The binder covered a surface of a bacterial plasmid stabilization system protein made up of an exposed strand edge and the neighbouring faces of two helices, where hydrophobic side chains lay among charged ones. All structures and changes in binding described here were computed, and none was measured.

Target sequence: MERNEKVYQVIIASDANERMYDHFEFLARVSVNAANMLLDGLLKDIRNLRTDPFRYPVYNRPYLPVGKYHYILLNKRYRIVYQIIGNQVFVDDIQDCRQDDDKSILNK

Starting binder sequence: MYKNKNGKYDEILFDVLEEIALLAKEGKFDEAEKVIEREKEKVDPEFLEQFKFLVKLLKEMKKQ

The two are predicted to dock like this:
């Protein structure tokens, strides 16, 4: 119980989970090793949201309320988009940055 | 009844996903399926299909 006394419950939206598998499956067609590394990185980054989730940058887009969302950038290509509500962290989207700005689950 | 922030019942704890994924990555596919069965009555069927899909993908990747 050193510096990280507050622990958040991490919750994943169904659409974000499905998008994660789509990214994983697509990458596996190109490189099994890269797909494994993506899955490992996603699991690690999402696990880290249990502690200190405010340390990551604010995620801003015209279709979103200012300051509501944060993101983790993984491998300079995948974006884990989440919000913090009370003691819970909600992962709402997992994006491929090169393709997903107009296809965001959040842009509805 | 449990609702997400959008008023939908389609969210799951990351702990469950992590448990399934780690078991499958270790090749413990039967154990991963047992976790899915454990959660069968607690989650929407959509999540069950997503978990089964993940296990299938990891199983097929180990064959290559």
């Amino acid at each position: 119980m050193e510096r990280n006394e507050k622990v958040y419950q991490v919750i994943i939206a169904s659409d974000a989970n499905e998008r994660m598998y789509d990214h994983f499956e697509f990458l596996a067609r190109v490189s099994v090793n890269a797909a494994n590394m993506l899955l490992d990185g996603l699991l690690k980054d999402i696990r880290n949201l249990r502690t200190d989730p405010f340390r990551y940058p604010v995620y801003n887009r015209p279709y979103l309320p200012v300051g509501k969302y944060h993101y983790i950038l993984l491998n300079k290509r995948y974006r884990i988009v989440y919000q913090i509500i009370g003691n819970q962290v909600f992962v709402d989207d997992i994006q491929d940055c090169r393709q997903d700005d107009d296809k965001s689950i959040l842009n509805k | 009844m449990y609702k997400n922030k959008n008023g939908k019942y389609d969210e799951i704890l990351f702990d469950v996903l992590e448990e399934i994924a780690l078991l499958a990555k270790e090749g413990k596919f039967d154990e991963a399926e047992k976790v899915i069965e454990r959660e069968k009555e607690k989650v929407d069927p959509e999540f069950l299909e997503q978990f089964k899909f993940l296990v299938k993908l990891l199983k097929e990747m180990k064959k290559q």

At the start, binder residues 10, 12 and 14 formed backbone hydrogen bonds with target S14, I12 and V10. The binder's first helix lay against target L39, L43 and R47, and its third helix ran past target Y21 and F24. Each design was made from the best design so far, and replacements were carried forward only when predicted binding improved.

The first design combined F14I and L58I. Binder F14, in the first helix, had touched target V10, I12, L43, I46, R47 and R50, and L58, in the third, had touched target F24 and L39. In this variant, the binder's predicted hold on the target was weaker. I14 no longer reached target L43, R47 or R50, and I58 lost target F24, suggesting that isoleucine filled one or both sites less well.

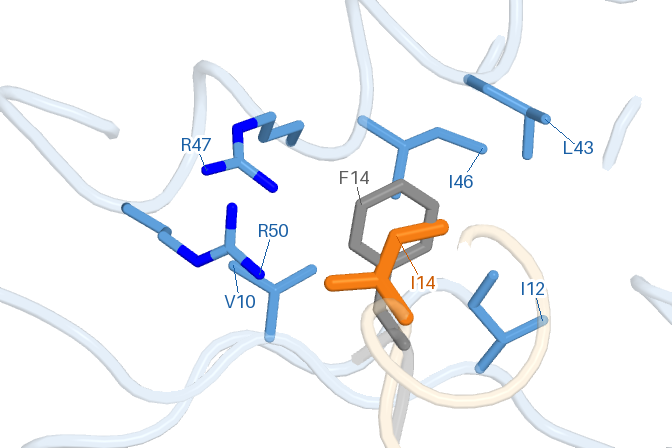
F14I is shown with target V10, I12, L43, I46, R47 and R50, with the old side chain gray, the new one orange and the target residues blue. Throughout, dashed lines are the polar contacts of just the one model drawn; some don't hold up in repeat predictions, and the text doesn't count them.

D15G and E18R altered acidic residues of the first helix that had formed salt bridges, D15 with target R50 and E18 with target R47 and R50. The modelled affinity, set against the starting design, came out far behind. No reliable bound arrangement emerged. Arginine at binder position 18 probably repelled the target arginines, and glycine may have loosened the helix.

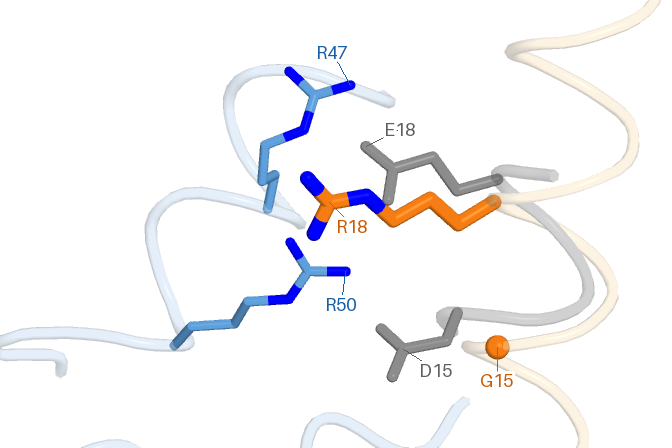
E18R and D15G are overlaid on the earlier design's pose beside target R47 and R50.

F53A removed a third-helix ring that had rested on target Y21 and E25. In silico, it raised affinity for the target, and it was kept. A53 still touched target Y21, while binder L54 gained target F24 and binder L57 gained target Y21 and A28. The ring may have kept this helix from settling closely.

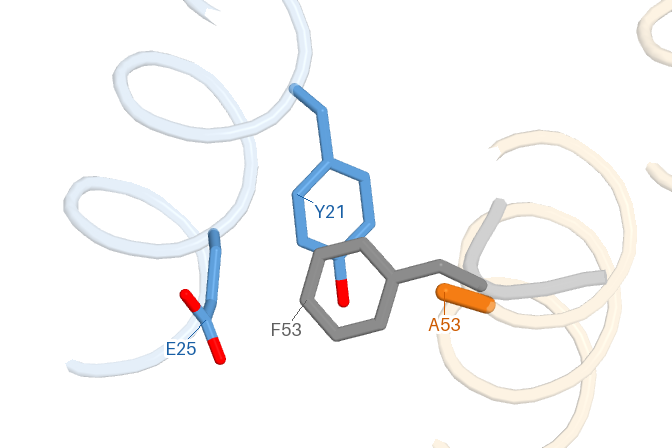
F53A is shown with target Y21 and E25.

E18R, E46P, L54K and L57M came together. Binder E18 had faced the target arginines, E46 had grazed target S14, and both leucines had lain on target Y21 and F24, with L57 also reaching target E25 and A28. The binder's computed hold was far weaker, and it could not be placed with confidence. Charge repulsion, proline in a helix and lysine on an aromatic patch were all plausible causes.

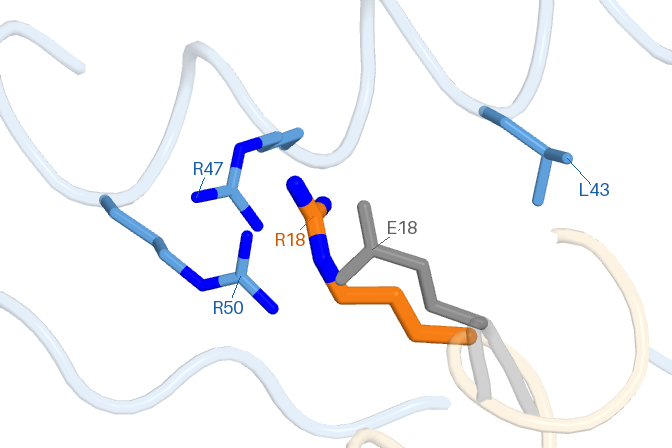
E18R is overlaid on the earlier design's pose near target L43, R47 and R50.

The next design carried F47Y, F51W, M61R and Q64M. Binder F47 had touched target S14 and N17, F51 had brushed target N17, M61 had covered target F24, A28 and V32, and Q64 had made no lasting contact. Predicted affinity fell far behind the best design so far. Y47 and W51 gained hydrogen bonds to the target's S14 backbone and N17, respectively, but R61 kept only target V32. Lost hydrophobic cover may have outweighed the new bonds, although no replacement was isolated.

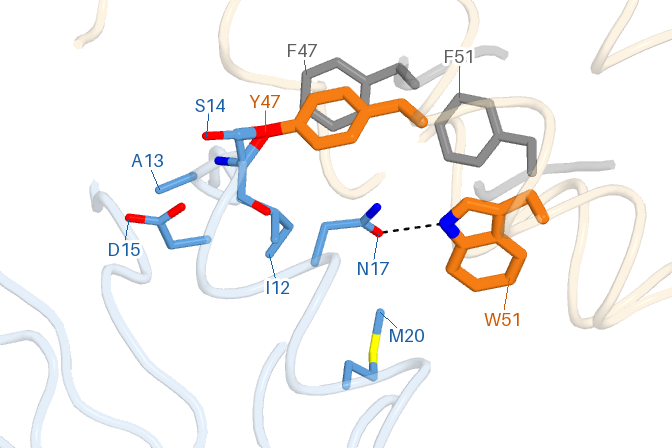
F47Y and F51W are shown near target S14, N17 and M20.

L13D changed a strand residue that had leaned on target Q9, and the accompanying Q50K changed a third-helix residue that had hydrogen-bonded to target N17 and touched target E18. In silico, the pair raised affinity, and both were carried forward. D13 formed a hydrogen bond with target Q9, and K50 lay against target E18 and Y21. Either a polar partner for the target glutamine or a positive charge near its glutamate could have helped.

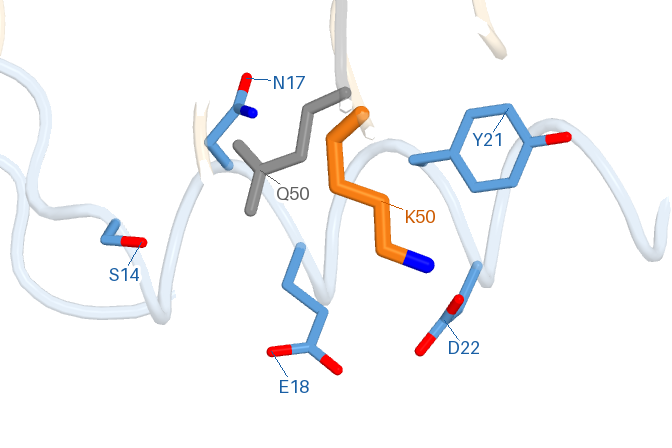
Q50K is shown with target N17, E18 and Y21.

F14L replaced the ring lying among target V10, I12, L43, I46 and R47. The binder's modelled hold on the target was weaker. L14 retained the backbone bond to target V10 but lost target I12 and L43, so the smaller side chain probably left the site underfilled in this background.

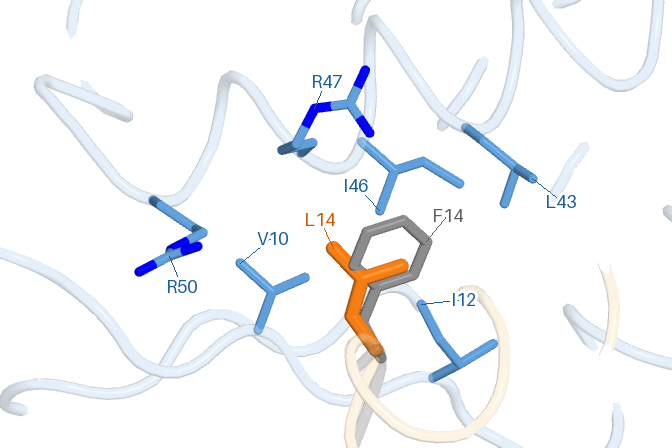
F14L is shown among target V10, I12, L43, I46 and R47.

F14W enlarged the same ring, while A53Y replaced the alanine touching target Y21. The computed affinity came out behind the best design so far. W14 gained target M20 and L42 but lost R47, and Y53 hydrogen-bonded to target E25. Binder L17 and A21 lost their contacts with target M20 and L43, respectively, suggesting that the added bulk displaced neighbouring side chains.

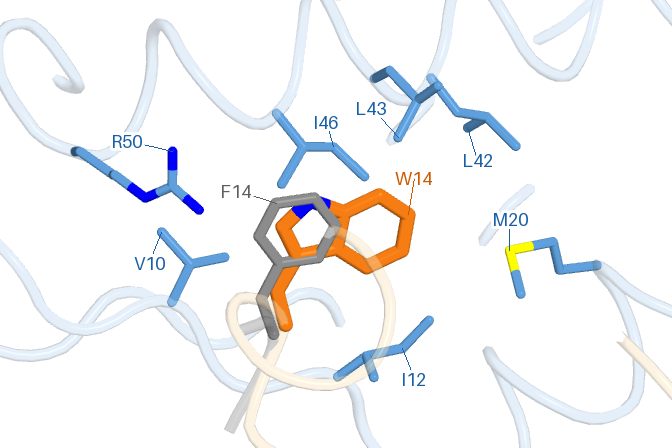
F14W is shown among target V10, I12, M20, L42, L43 and I46.

F14L was then combined with D15S, A21V and K50Q. Binder F14 had occupied its hydrophobic site, D15 had paired with target R50, A21 had touched target L43, and K50 had lain on target E18 and Y21. In silico, the set raised affinity, and all four were kept. L14 now retained target I12, V21 reached target L39 as well as L43, and binder L17 gained target L43. Q50 hydrogen-bonded to target S14, N17 and the E18 backbone, while S15 gave up the salt bridge. Because F14L alone had been unfavorable, the gain probably depended on its companions, perhaps through valine's extra packing or the glutamine's bonds.

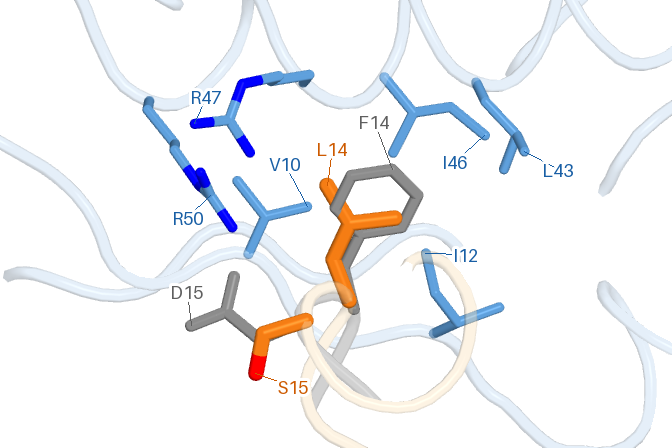
F14L and D15S are shown with target V10, I12, I46, R47 and R50.

E18D shortened the binder side chain paired with target R47. The binder's predicted hold was essentially unchanged, and glutamate stayed. D18 preserved the salt bridge, suggesting that charge mattered more here than length.

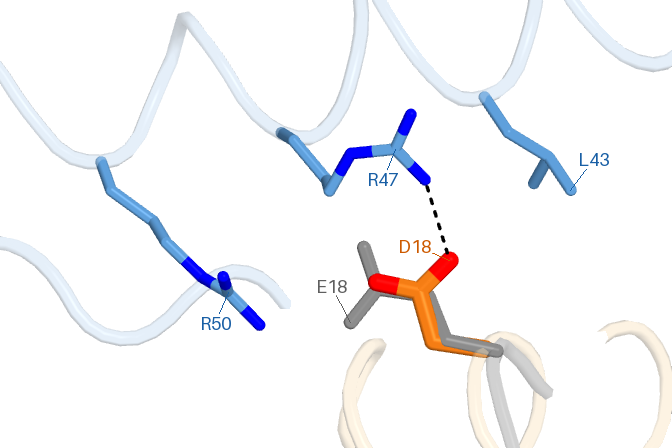
E18D is shown beside target L43, R47 and R50.

S15R and A53I replaced a serine with no stable target contact and the alanine on target Y21. The modelled affinity trailed the best design so far. Neither new residue engaged the target steadily, and binder L14, L17 and L57 lost target I12, M20 and Y21, respectively. A positive charge near the target arginines or a β-branched residue in the third helix may have shifted the fit.

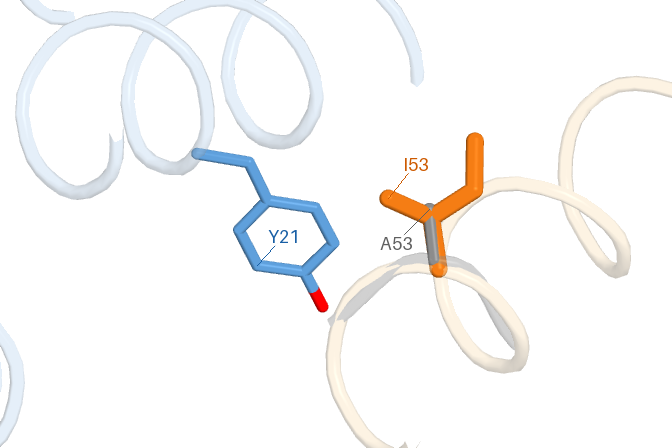
A53I is shown beside target Y21.

K25Y replaced the lysine salt-bridged to target D40, and L57V, made with it, shortened the leucine on target Y21, F24 and E25. In silico, the pair lowered affinity sharply. Y25 only skimmed target N36, L39 and D40, and V57 kept only target F24. Losing the charge pair, the hydrophobic reach or both was the likely cause.

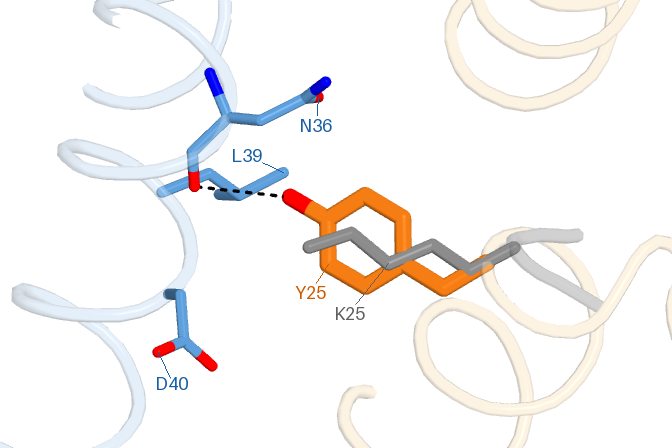
K25Y is shown near target N36, L39 and D40.

F51T replaced a third-helix ring that had only brushed target N17. The binder's computed hold was weaker. T51 was just as marginal, so its own contacts did not explain the result. Binder L14 and L17 lost target I12 and M20, hinting that the ring had supported the interface from within the binder.

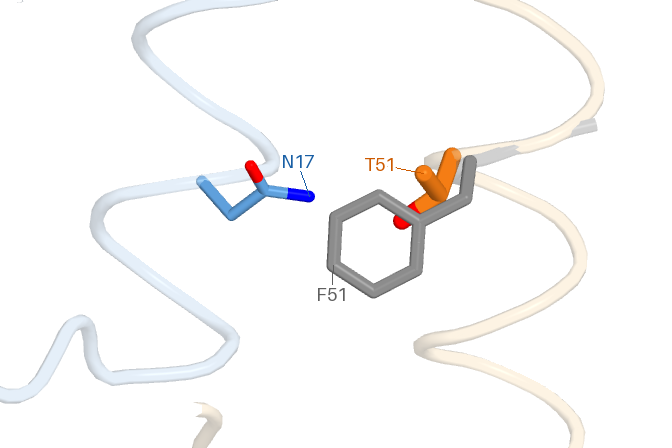
F51T is shown beside target N17.

L14R replaced the leucine set among target V10, I12, I46 and R47. Its predicted affinity came out far behind the best design so far. No dependable complex was obtained, probably because a positive charge suited neither the hydrophobic site nor the adjacent target R47.

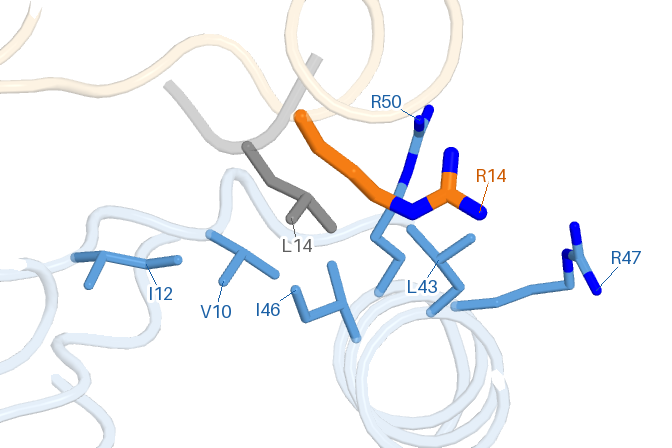
L14R is shown with target V10, I12, I46 and R47.

L54M changed a leucine resting on target Y21 and F24. In silico, it did not appreciably alter affinity, and it was not kept. M54 retained those contacts and added target L39, suggesting that either hydrophobic side chain served.

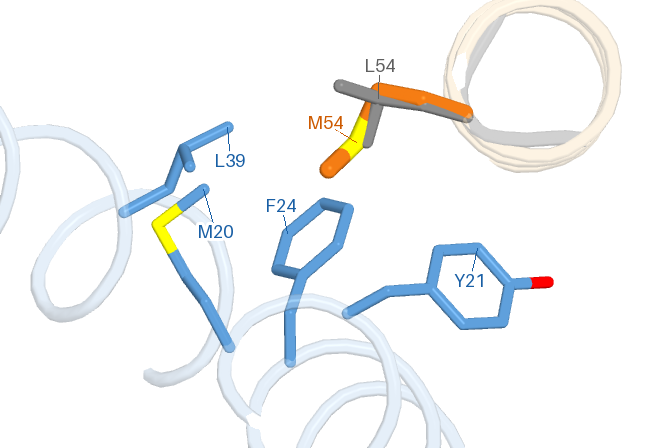
L54M is shown among target M20, Y21, F24 and L39.

D10T and E11S lay where a binder loop entered the strand. D10 had bonded through its backbone to target S14, and E11 had touched target I11 and F90. The binder's modelled hold was stronger, and both were retained. T10 added hydrogen bonding with target S14, S11 made only glancing contact, and binder Y2 gained hydrogen bonds to target Q83 and D92 and contact with A13. Removing negative charge near target D92 may have let the binder's N-terminal loop settle.

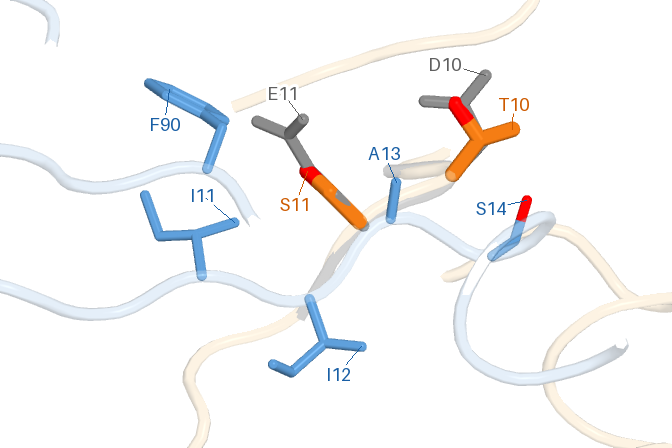
E11S and D10T are shown with target I11, A13, S14 and F90.

A53L enlarged the alanine touching target Y21. The computed affinity came out about even with the best design so far, and alanine stayed. L53 likewise touched only target Y21, so its extra bulk apparently added little.

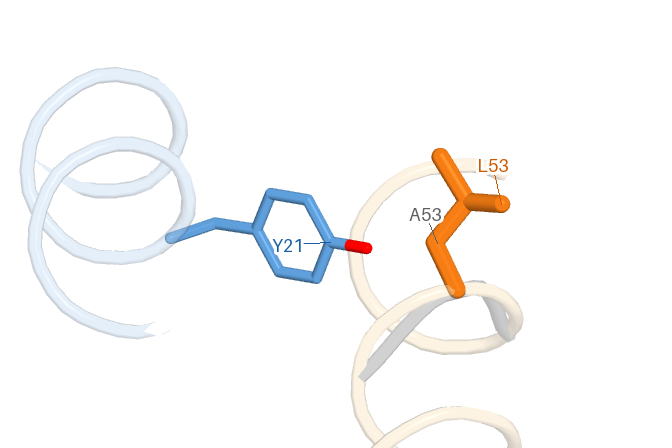
A53L is shown beside target Y21.

L14I and L17V changed first-helix leucines, L14 having touched target V10, I12, I46 and R47, and L17 target M20 and L43. In silico, the pair left affinity about the same and was not adopted. I14 lost target R47 and V17 made only light contact, but binder V21 gained target L39, which may have compensated.

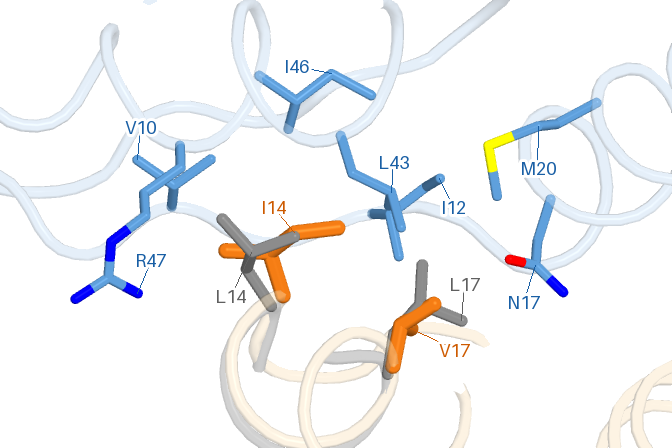
L14I and L17V are shown among target V10, I12, M20, L43, I46 and R47.

The best design overall carried D10T, E11S, L13D, F14L, D15S, A21V and F53A. It was predicted to bind far better than the starting design, with a confidently modelled interface.

Final binder sequence: MYKNKNGKYTSIDLSVLEEIVLLAKEGKFDEAEKVIEREKEKVDPEFLEQFKALVKLLKEMKKQ

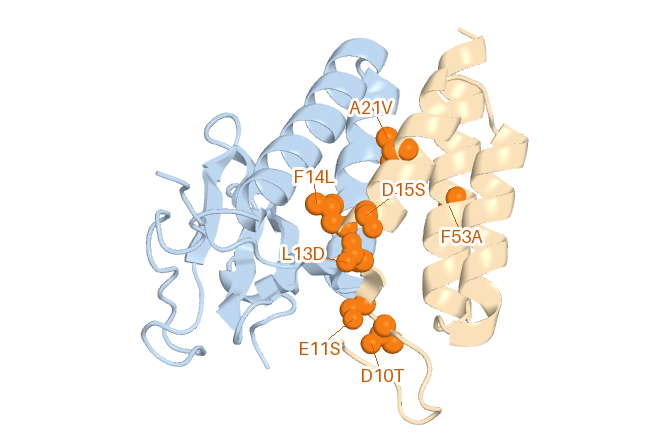
The whole final complex is shown with the target pale blue, the binder pale orange and the side chains that differ from the start as orange spheres.

The predictions favored a binder that paired its backbone with the target's strand edge through positions 10, 12 and 14, with small uncharged residues at 10 and 11 and aspartate at 13 facing target Q9, although those side chains were tested only in combinations. In the first helix, they favored hydrophobic residues at 14, 17 and 21 over target V10, I12, M20, L43 and I46, with the best size at 14 depending on the surrounding sequence. An acid at binder position 18 and lysine at 25 matched target R47 and D40. In the third helix, the preferred design had glutamine at 50 for hydrogen bonding around target N17, phenylalanine at 47 and 51, alanine or leucine at 53, and leucine or methionine at 54, with binder L57, L58 and M61 completing the cover of target Y21, F24, A28 and V32.

The predictions argued against arginine at binder position 14, threonine at 51 and phenylalanine at 53. Less directly, because other replacements accompanied them, they also argued against positive charge at 18, 54 or 61, loss of the lysine at 25 and a shorter side chain at 57.